Researcher: The target is a ComGF family competence protein from Bacillus: MVYMFIAGTAVSMFHLFLSPAVNEDDIRPEEWTITAEQMLKECKEAEDIKVKNNGRVLELKNSLGDAVRYEPYRTLIRKRVNSKGHMPMLQHVKRVKFRLEDHHVIFDVIGLNGKKYRAAFPIYHSG

The starting antibody Fv, numbered sequentially along each chain, is: VH: EVQLVESGAEVKKPGSSVKVSCMASGGTFSKDAFSWVRQAPGQGLEWMGGIDLILGTINYAQKFQGRVTITADASTSTVYMELSSLRSEDTAVYYCARESFDYDDDSEFYYRMVWGQGTTVTVSS VL: QSALTQPASLSGSPGQSITISCSGSSSGIGNVYPDSWYQQHPGKAPKLIIYDDKPASSGVSDRLSGSKSGTTASLTISGLQAEDEADYYCSSLTGNNVYVFGGGTKLTVL

Co-folded model of the target and the binder:
Amino acid sequence: MVYMFIAGTAVSMFHLFLSPAVNEDDIRPEEWTITAEQMLKECKEAEDIKVKNNGRVLELKNSLGDAVRYEPYRTLIRKRVNSKGHMPMLQHVKRVKFRLEDHHVIFDVIGLNGKKYRAAFPIYHSG
Amino acid sequence: EVQLVESGAEVKKPGSSVKVSCMASGGTFSKDAFSWVRQAPGQGLEWMGGIDLILGTINYAQKFQGRVTITADASTSTVYMELSSLRSEDTAVYYCARESFDYDDDSEFYYRMVWGQGTTVTVSS
Amino acid sequence: QSALTQPASLSGSPGQSITISCSGSSSGIGNVYPDSWYQQHPGKAPKLIIYDDKPASSGVSDRLSGSKSGTTASLTISGLQAEDEADYYCSSLTGNNVYVFGGGTKLTVL
């Protein structure tokens, strides 16, 4: 009994929450990992980080002064730079929520078949 | 101000085809997606298919697969829906709808959907 | 076909609050999650009123609100008025960029 309680709520800021794919509508684990790693790198290097549109949009200001946005488009998350372009990053997404908590960006996703995914990105403090 | 203007009402015989047009104005045509939705008299809404001009994809509801063709002409900002092998149960109002996503200002209204006025298609002998 | 399930009709008195439910169902690909609500008055095109549990435009009355729990969405109309008498549809965008509509709910204000 004790072991299950201790393990049940731990979320490491370096752990990517991976759910096994159930079918073609599930987010692929490799796609999730690549997307999360790219966001992690950009969050570490960002000069400013904002969450907009009630948690739907993550906006990063990079060292060149560009606004890099991650936002939902239909069933995917896309990346845009200065409100231009269309770079699909993650497919099979139903809902997305970004949150700023303490020193992290929390990235929550519900896939098309209801599976939940979470990542946490440390915010660059020394910057 | 985004607007959609559909072609006029049509009366068709069983076995023929109909092609309905949907002319878009305002916004950027190539950055949006379009759907065709029909409604038979006294019935609910039925999605037929759509074209996403950003993704370059066309998708059809299984019920209409093989009978419906959706095309777009960027030079005239017009989307078309052609339904073949018409039957009396295809009598309906045919709507086009345009959706777009705009996160560029800090508006809570990032998603926009605009509907055409509807095109009545009557299939009778 | 995979469907979103709504009650066929509901009624309420002026000033009441009423809630229209929309339940998603399993498909061959996955669960269908309702994400939007449309209002349609007789003889008019549908109007998007709720998208992702929020009003879709500034023209949508603040008496209308959406909520979600699991594969179920709800549309609540508070302070019912005669103008709320209409047909209401929920819908979902699925993974193949295919939309599904619920069967519709005829709301009568008595």

Modeller: All structures and binding effects here are computed, not measured.

Researcher: What does VH Phe101Tyr do in CDR-H3, where the ring rests against the target's Tyr73 and Arg74?

Modeller: Predicted affinity rises, making this the current lead. Tyrosine keeps the packing, and its hydroxyl probably accounts for the gain through a hydrogen bond to the target's Arg74 backbone.

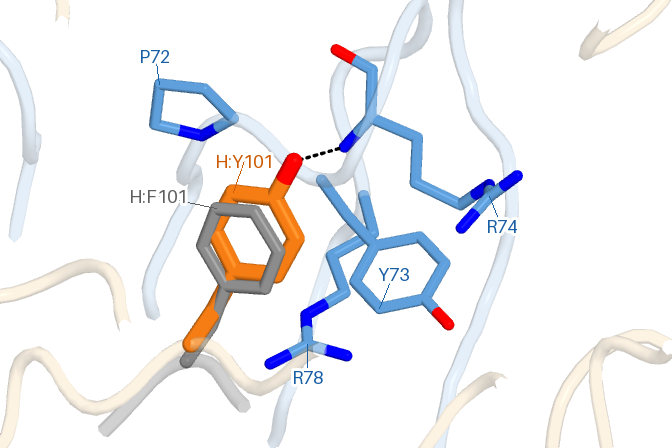
VH Phe101Tyr beside target Tyr73 and Arg74, with the old side chain gray, the new orange and target residues blue. Only one of the repeated predictions is pictured each time, with dashes for its possible hydrogen bonds; the text goes by what most predictions agree on, which may be fewer bonds.

Researcher: VH Tyr103 lies against target Asn53, Val57, Glu71 and Pro72. What about Tyr103Asp?

Modeller: The modelled interface deteriorates. Aspartate forms a salt bridge with target Arg80, which apparently cannot replace the ring's broad packing and its hydrogen bond to the Pro72 backbone.

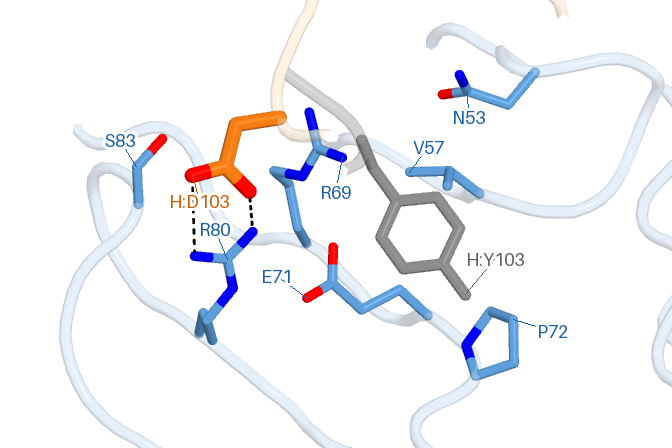
VH Tyr103Asp with target Val57, Glu71, Pro72 and Arg80.

Researcher: And VH Ile54Gly, removing a CDR-H2 side chain that contacts target Tyr73 and His86?

Modeller: It is predicted to be harmless, but no improvement, so isoleucine stays. Glycine only grazes His86, suggesting that this packing contributes little.

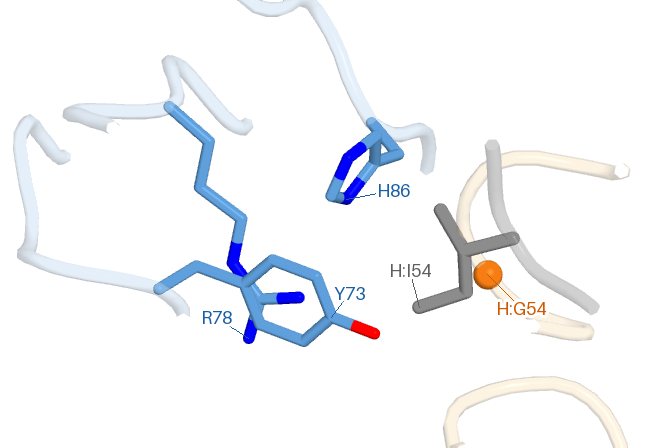
VH Ile54Gly near target Tyr73 and His86.

Researcher: Its neighbor touches the same target residues. How does VH Leu55Glu fare?

Modeller: The calculation favors it, and it joins the current lead. Glutamate gives up Tyr73 but stays against His86 and hydrogen-bonds to it. A polar partner seems to suit that histidine, although CDR-H3 contacts also rearrange.

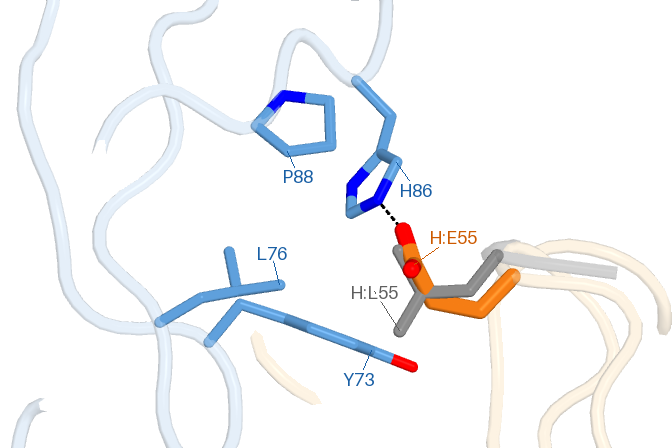
VH Leu55Glu with target Tyr73 and His86.

Researcher: Next come VH Ser107Ala and VL Asn97Thr. The serine skims target Lys52 and Arg69, while the CDR-L3 asparagine contacts Arg74 and hydrogen-bonds to Thr75.

Modeller: Predicted affinity holds steady, and neither is kept. VH Ala107 makes a backbone hydrogen bond to target Asn53, while VL Thr97 largely loses contact. These effects may cancel, or both may be minor.

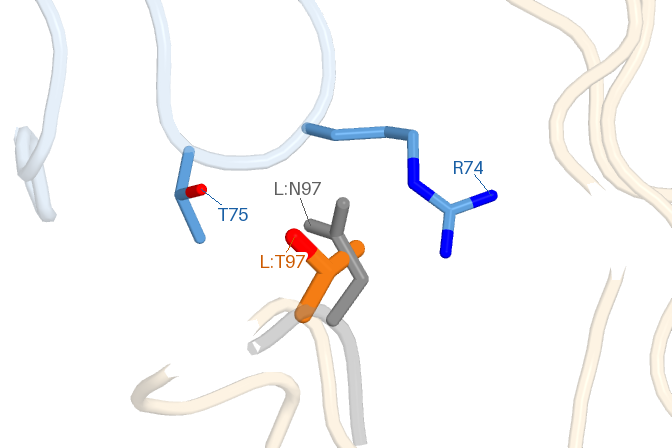
VL Asn97Thr beside target Arg74 and Thr75.

Researcher: What about VH Phe109Leu? In the current lead, that ring meets target Asn53, Val57, Glu71 and Pro72.

Modeller: The calculation is indifferent, so phenylalanine remains. Leucine preserves most of the packing and a backbone hydrogen bond to Asn53, so an aromatic ring seems unnecessary here.

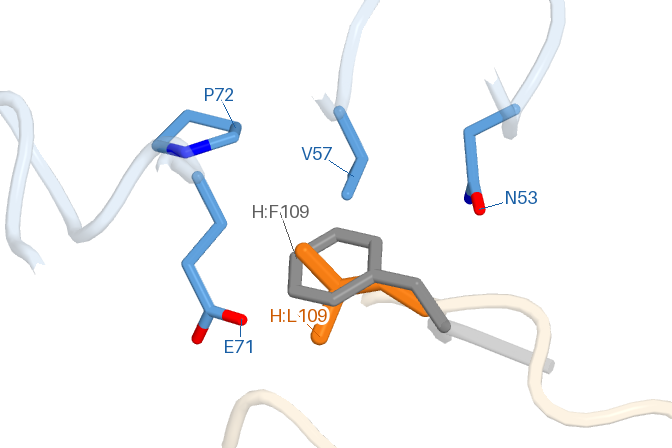
VH Phe109Leu with target Asn53, Val57, Glu71 and Pro72.

Researcher: Now take VH Lys31Glu with VL Tyr33Leu, both in CDR1 loops. The lysine sits near target Arg80, and the tyrosine contacts target Lys94 through both packing and a backbone hydrogen bond.

Modeller: The modelled interface improves, and both enter the current lead. VH Glu31 turns a like-charge encounter into a salt bridge with Arg80, while VL Leu33 retains the Lys94 contacts. Charge reversal is a plausible explanation, but neither mutation appears alone.

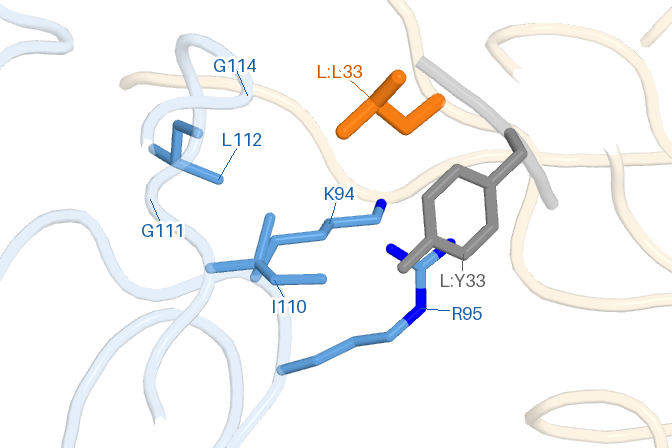
VL Tyr33Leu with target Lys94 and Arg95.

Researcher: Further along CDR-L1, VL Pro34 brushes target Arg95, and VL Asp35 forms a salt bridge with target Lys94. What do Pro34Leu and Asp35Tyr do together?

Modeller: Predicted affinity falls sharply. The binder shifts position, and neither new residue keeps a stable contact. Losing the charge pair could be responsible, as could reshaping the loop.

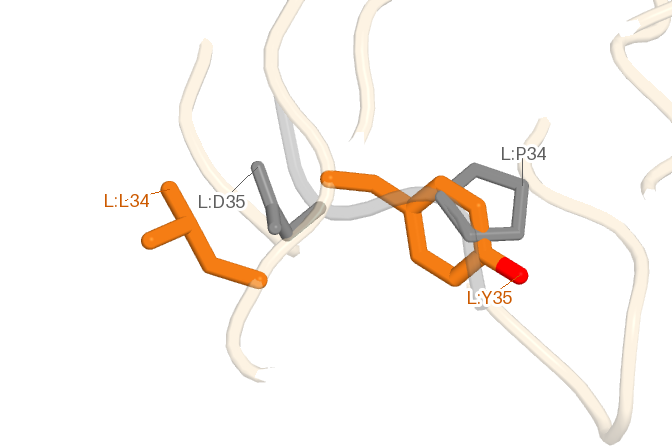
VL Pro34Leu and Asp35Tyr, with the old binder laid onto the new pose and no target residue close enough to draw.

Researcher: How about VL Leu93Gln? This CDR-L3 leucine packs against target Arg74 and Thr75, and its backbone hydrogen-bonds to Lys94.

Modeller: It is strongly disfavored by the calculation. Glutamine keeps the same contacts, so they do not explain the drop. Perhaps a polar amide fits poorly in this spot.

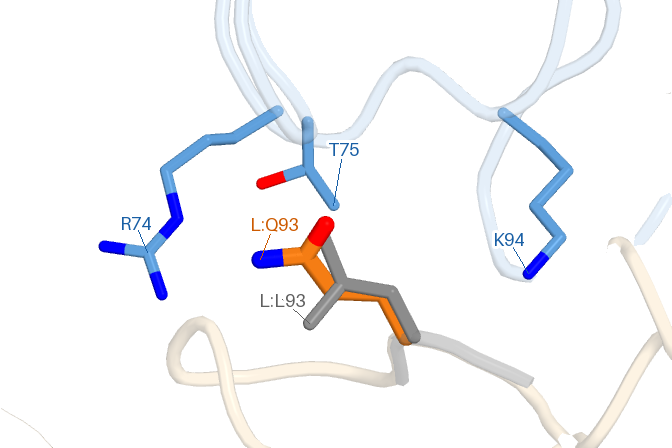
VL Leu93Gln with target Arg74, Thr75 and Lys94.

Researcher: VH Tyr110 leans on target Arg56, and VL Asp52 in CDR-L2 pairs with target Arg56 and Arg95. What follows from VH Tyr110His plus VL Asp52Asn?

Modeller: The modelled interface is about as good, and the current lead stands. Histidine still meets Arg56, while asparagine packs against Arg95 and hydrogen-bonds to it. Neutral contacts may be enough here.

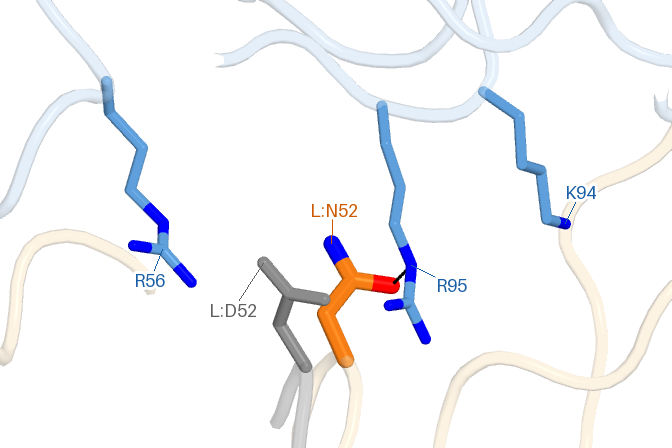
VL Asp52Asn near target Arg56 and Arg95.

Researcher: And VH Tyr101Ile with VL Asn97Asp? Both existing residues touch target Arg74, the tyrosine also reaching Tyr73 and the asparagine Thr75.

Modeller: The pair is predicted to be very harmful. No reliable binding arrangement emerges, so new contacts cannot be described. Isoleucine lacks the ring and the hydroxyl that seemed helpful earlier, but the aspartate may share the blame.

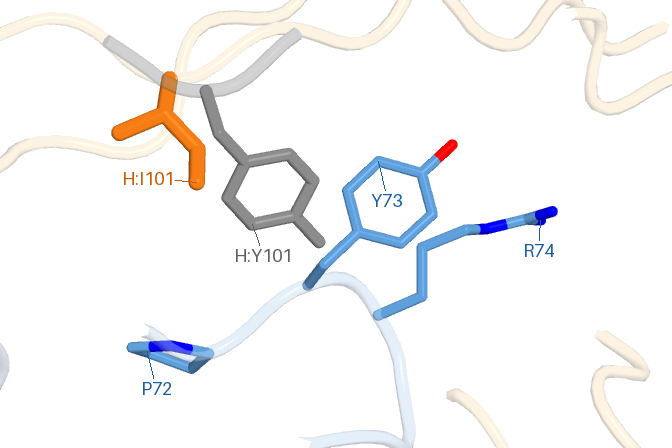
VH Tyr101Ile near target Pro72, Tyr73 and Arg74, with the variant laid onto the earlier pose.

Researcher: What does VL Pro34Ile do alone, given the proline's faint contact with target Arg95?

Modeller: Predicted affinity is essentially unchanged, and proline is retained. Isoleucine makes no lasting contact. This tolerance points toward VL Asp35Tyr as the problem in the earlier pair, though that variant had leucine at 34.

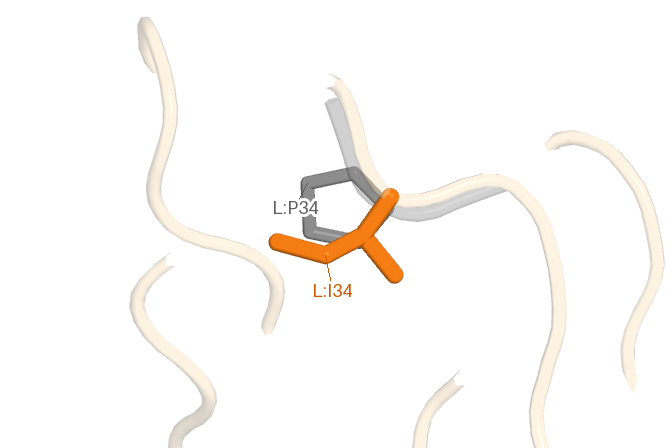
VL Pro34Ile, with no target residue close enough to draw.

Researcher: Consider VH Glu55Ile with VH Asp106Leu. The glutamate hydrogen-bonds to target His86, and the CDR-H3 aspartate touches target Lys52 and bonds to the Asn53 backbone.

Modeller: The modelled interface deteriorates badly. Isoleucine only skirts Tyr73, Leu76 and His86, and leucine loses steady contact. Removing polar interactions at both sites is the likely cost, in unknown proportions.

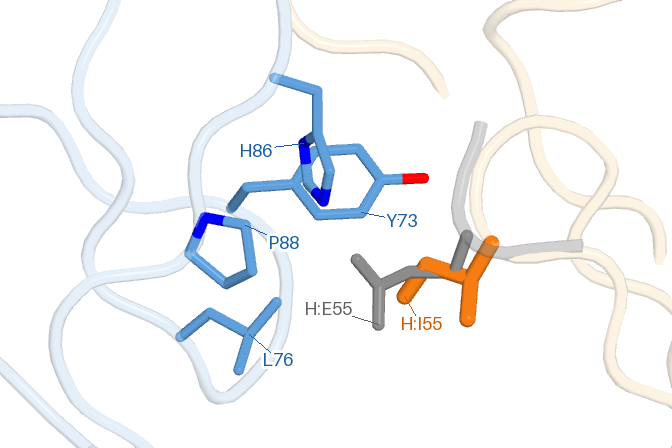
VH Glu55Ile near target Tyr73, Leu76 and His86.

Researcher: What about VH Ile54Leu, at the contact with target Tyr73 and His86, alongside VL Asp35Leu, at the salt bridge to target Lys94?

Modeller: The calculation disfavors this variant. VH Leu54 packs as before, whereas VL Leu35 loses Lys94. Since VH position 54 tolerates even glycine, the missing salt bridge is the likelier cause.

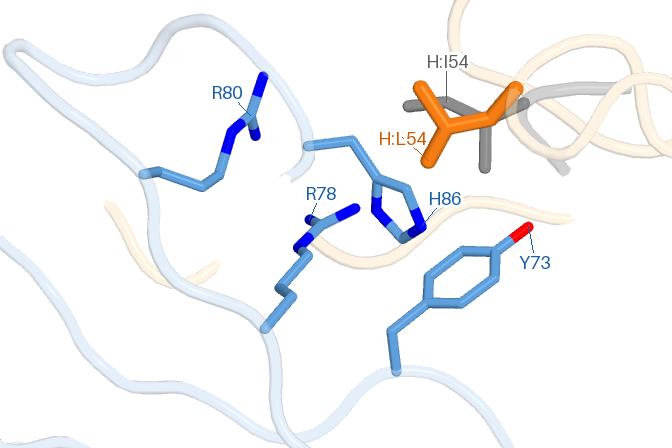
VH Ile54Leu with target Tyr73 and His86.

Researcher: VH Ala33 in CDR-H1 sits against target Arg74. What happens with Ala33Asp?

Modeller: Predicted affinity falls steeply, and the complex has no dependable pose. Although aspartate complements arginine, VH Asp52 and VH Glu99 already pair with Arg74, so another acid may bring crowding and repulsion.

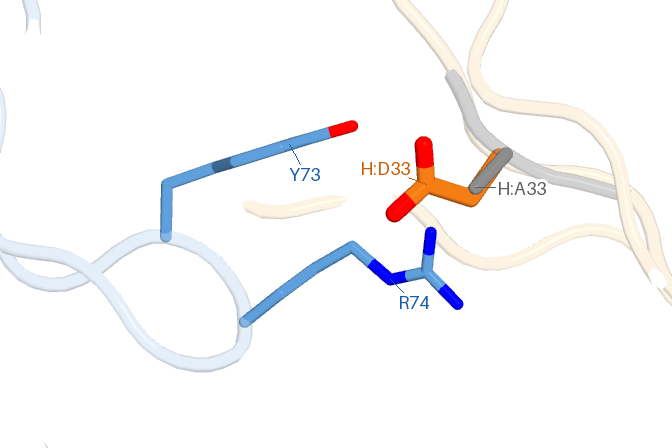
VH Ala33Asp near target Tyr73 and Arg74, with the variant laid onto the earlier pose.

Researcher: Which design comes out best overall?

Modeller: It carries VH Lys31Glu, VH Leu55Glu, VH Phe101Tyr and VL Tyr33Leu. Its modelled interface is confident and far better than the starting one: VH: EVQLVESGAEVKKPGSSVKVSCMASGGTFSEDAFSWVRQAPGQGLEWMGGIDLIEGTINYAQKFQGRVTITADASTSTVYMELSSLRSEDTAVYYCARESYDYDDDSEFYYRMVWGQGTTVTVSS VL: QSALTQPASLSGSPGQSITISCSGSSSGIGNVLPDSWYQQHPGKAPKLIIYDDKPASSGVSDRLSGSKSGTTASLTISGLQAEDEADYYCSSLTGNNVYVFGGGTKLTVL

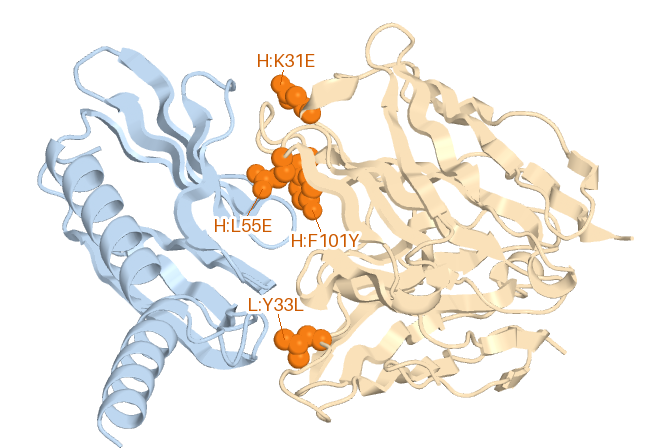
The final complex, with the target pale blue, the binder pale orange and the changed side chains as orange spheres.

Researcher: So what does this target want from a binder?

Modeller: The predictions favor enclosing target Arg74 with tyrosine at VH 101, small alanine at VH 33 and leucine at VL 93, alongside the existing acids VH Asp52 and Glu99. They also favor VH Tyr103 over the target's Val57, Glu71 and Pro72 patch, and VH Glu55 facing target His86. With evidence only from paired mutations, they support VH Glu31 opposite target Arg80 and VL Asp35 opposite target Lys94. VH 54, VH 109 and VL 34 look more forgiving.

Negative charge needs careful placement, however. The predictions argue against acids at VH 33 or 103, glutamine at VL 93, and replacing well-paired acids with hydrophobic side chains.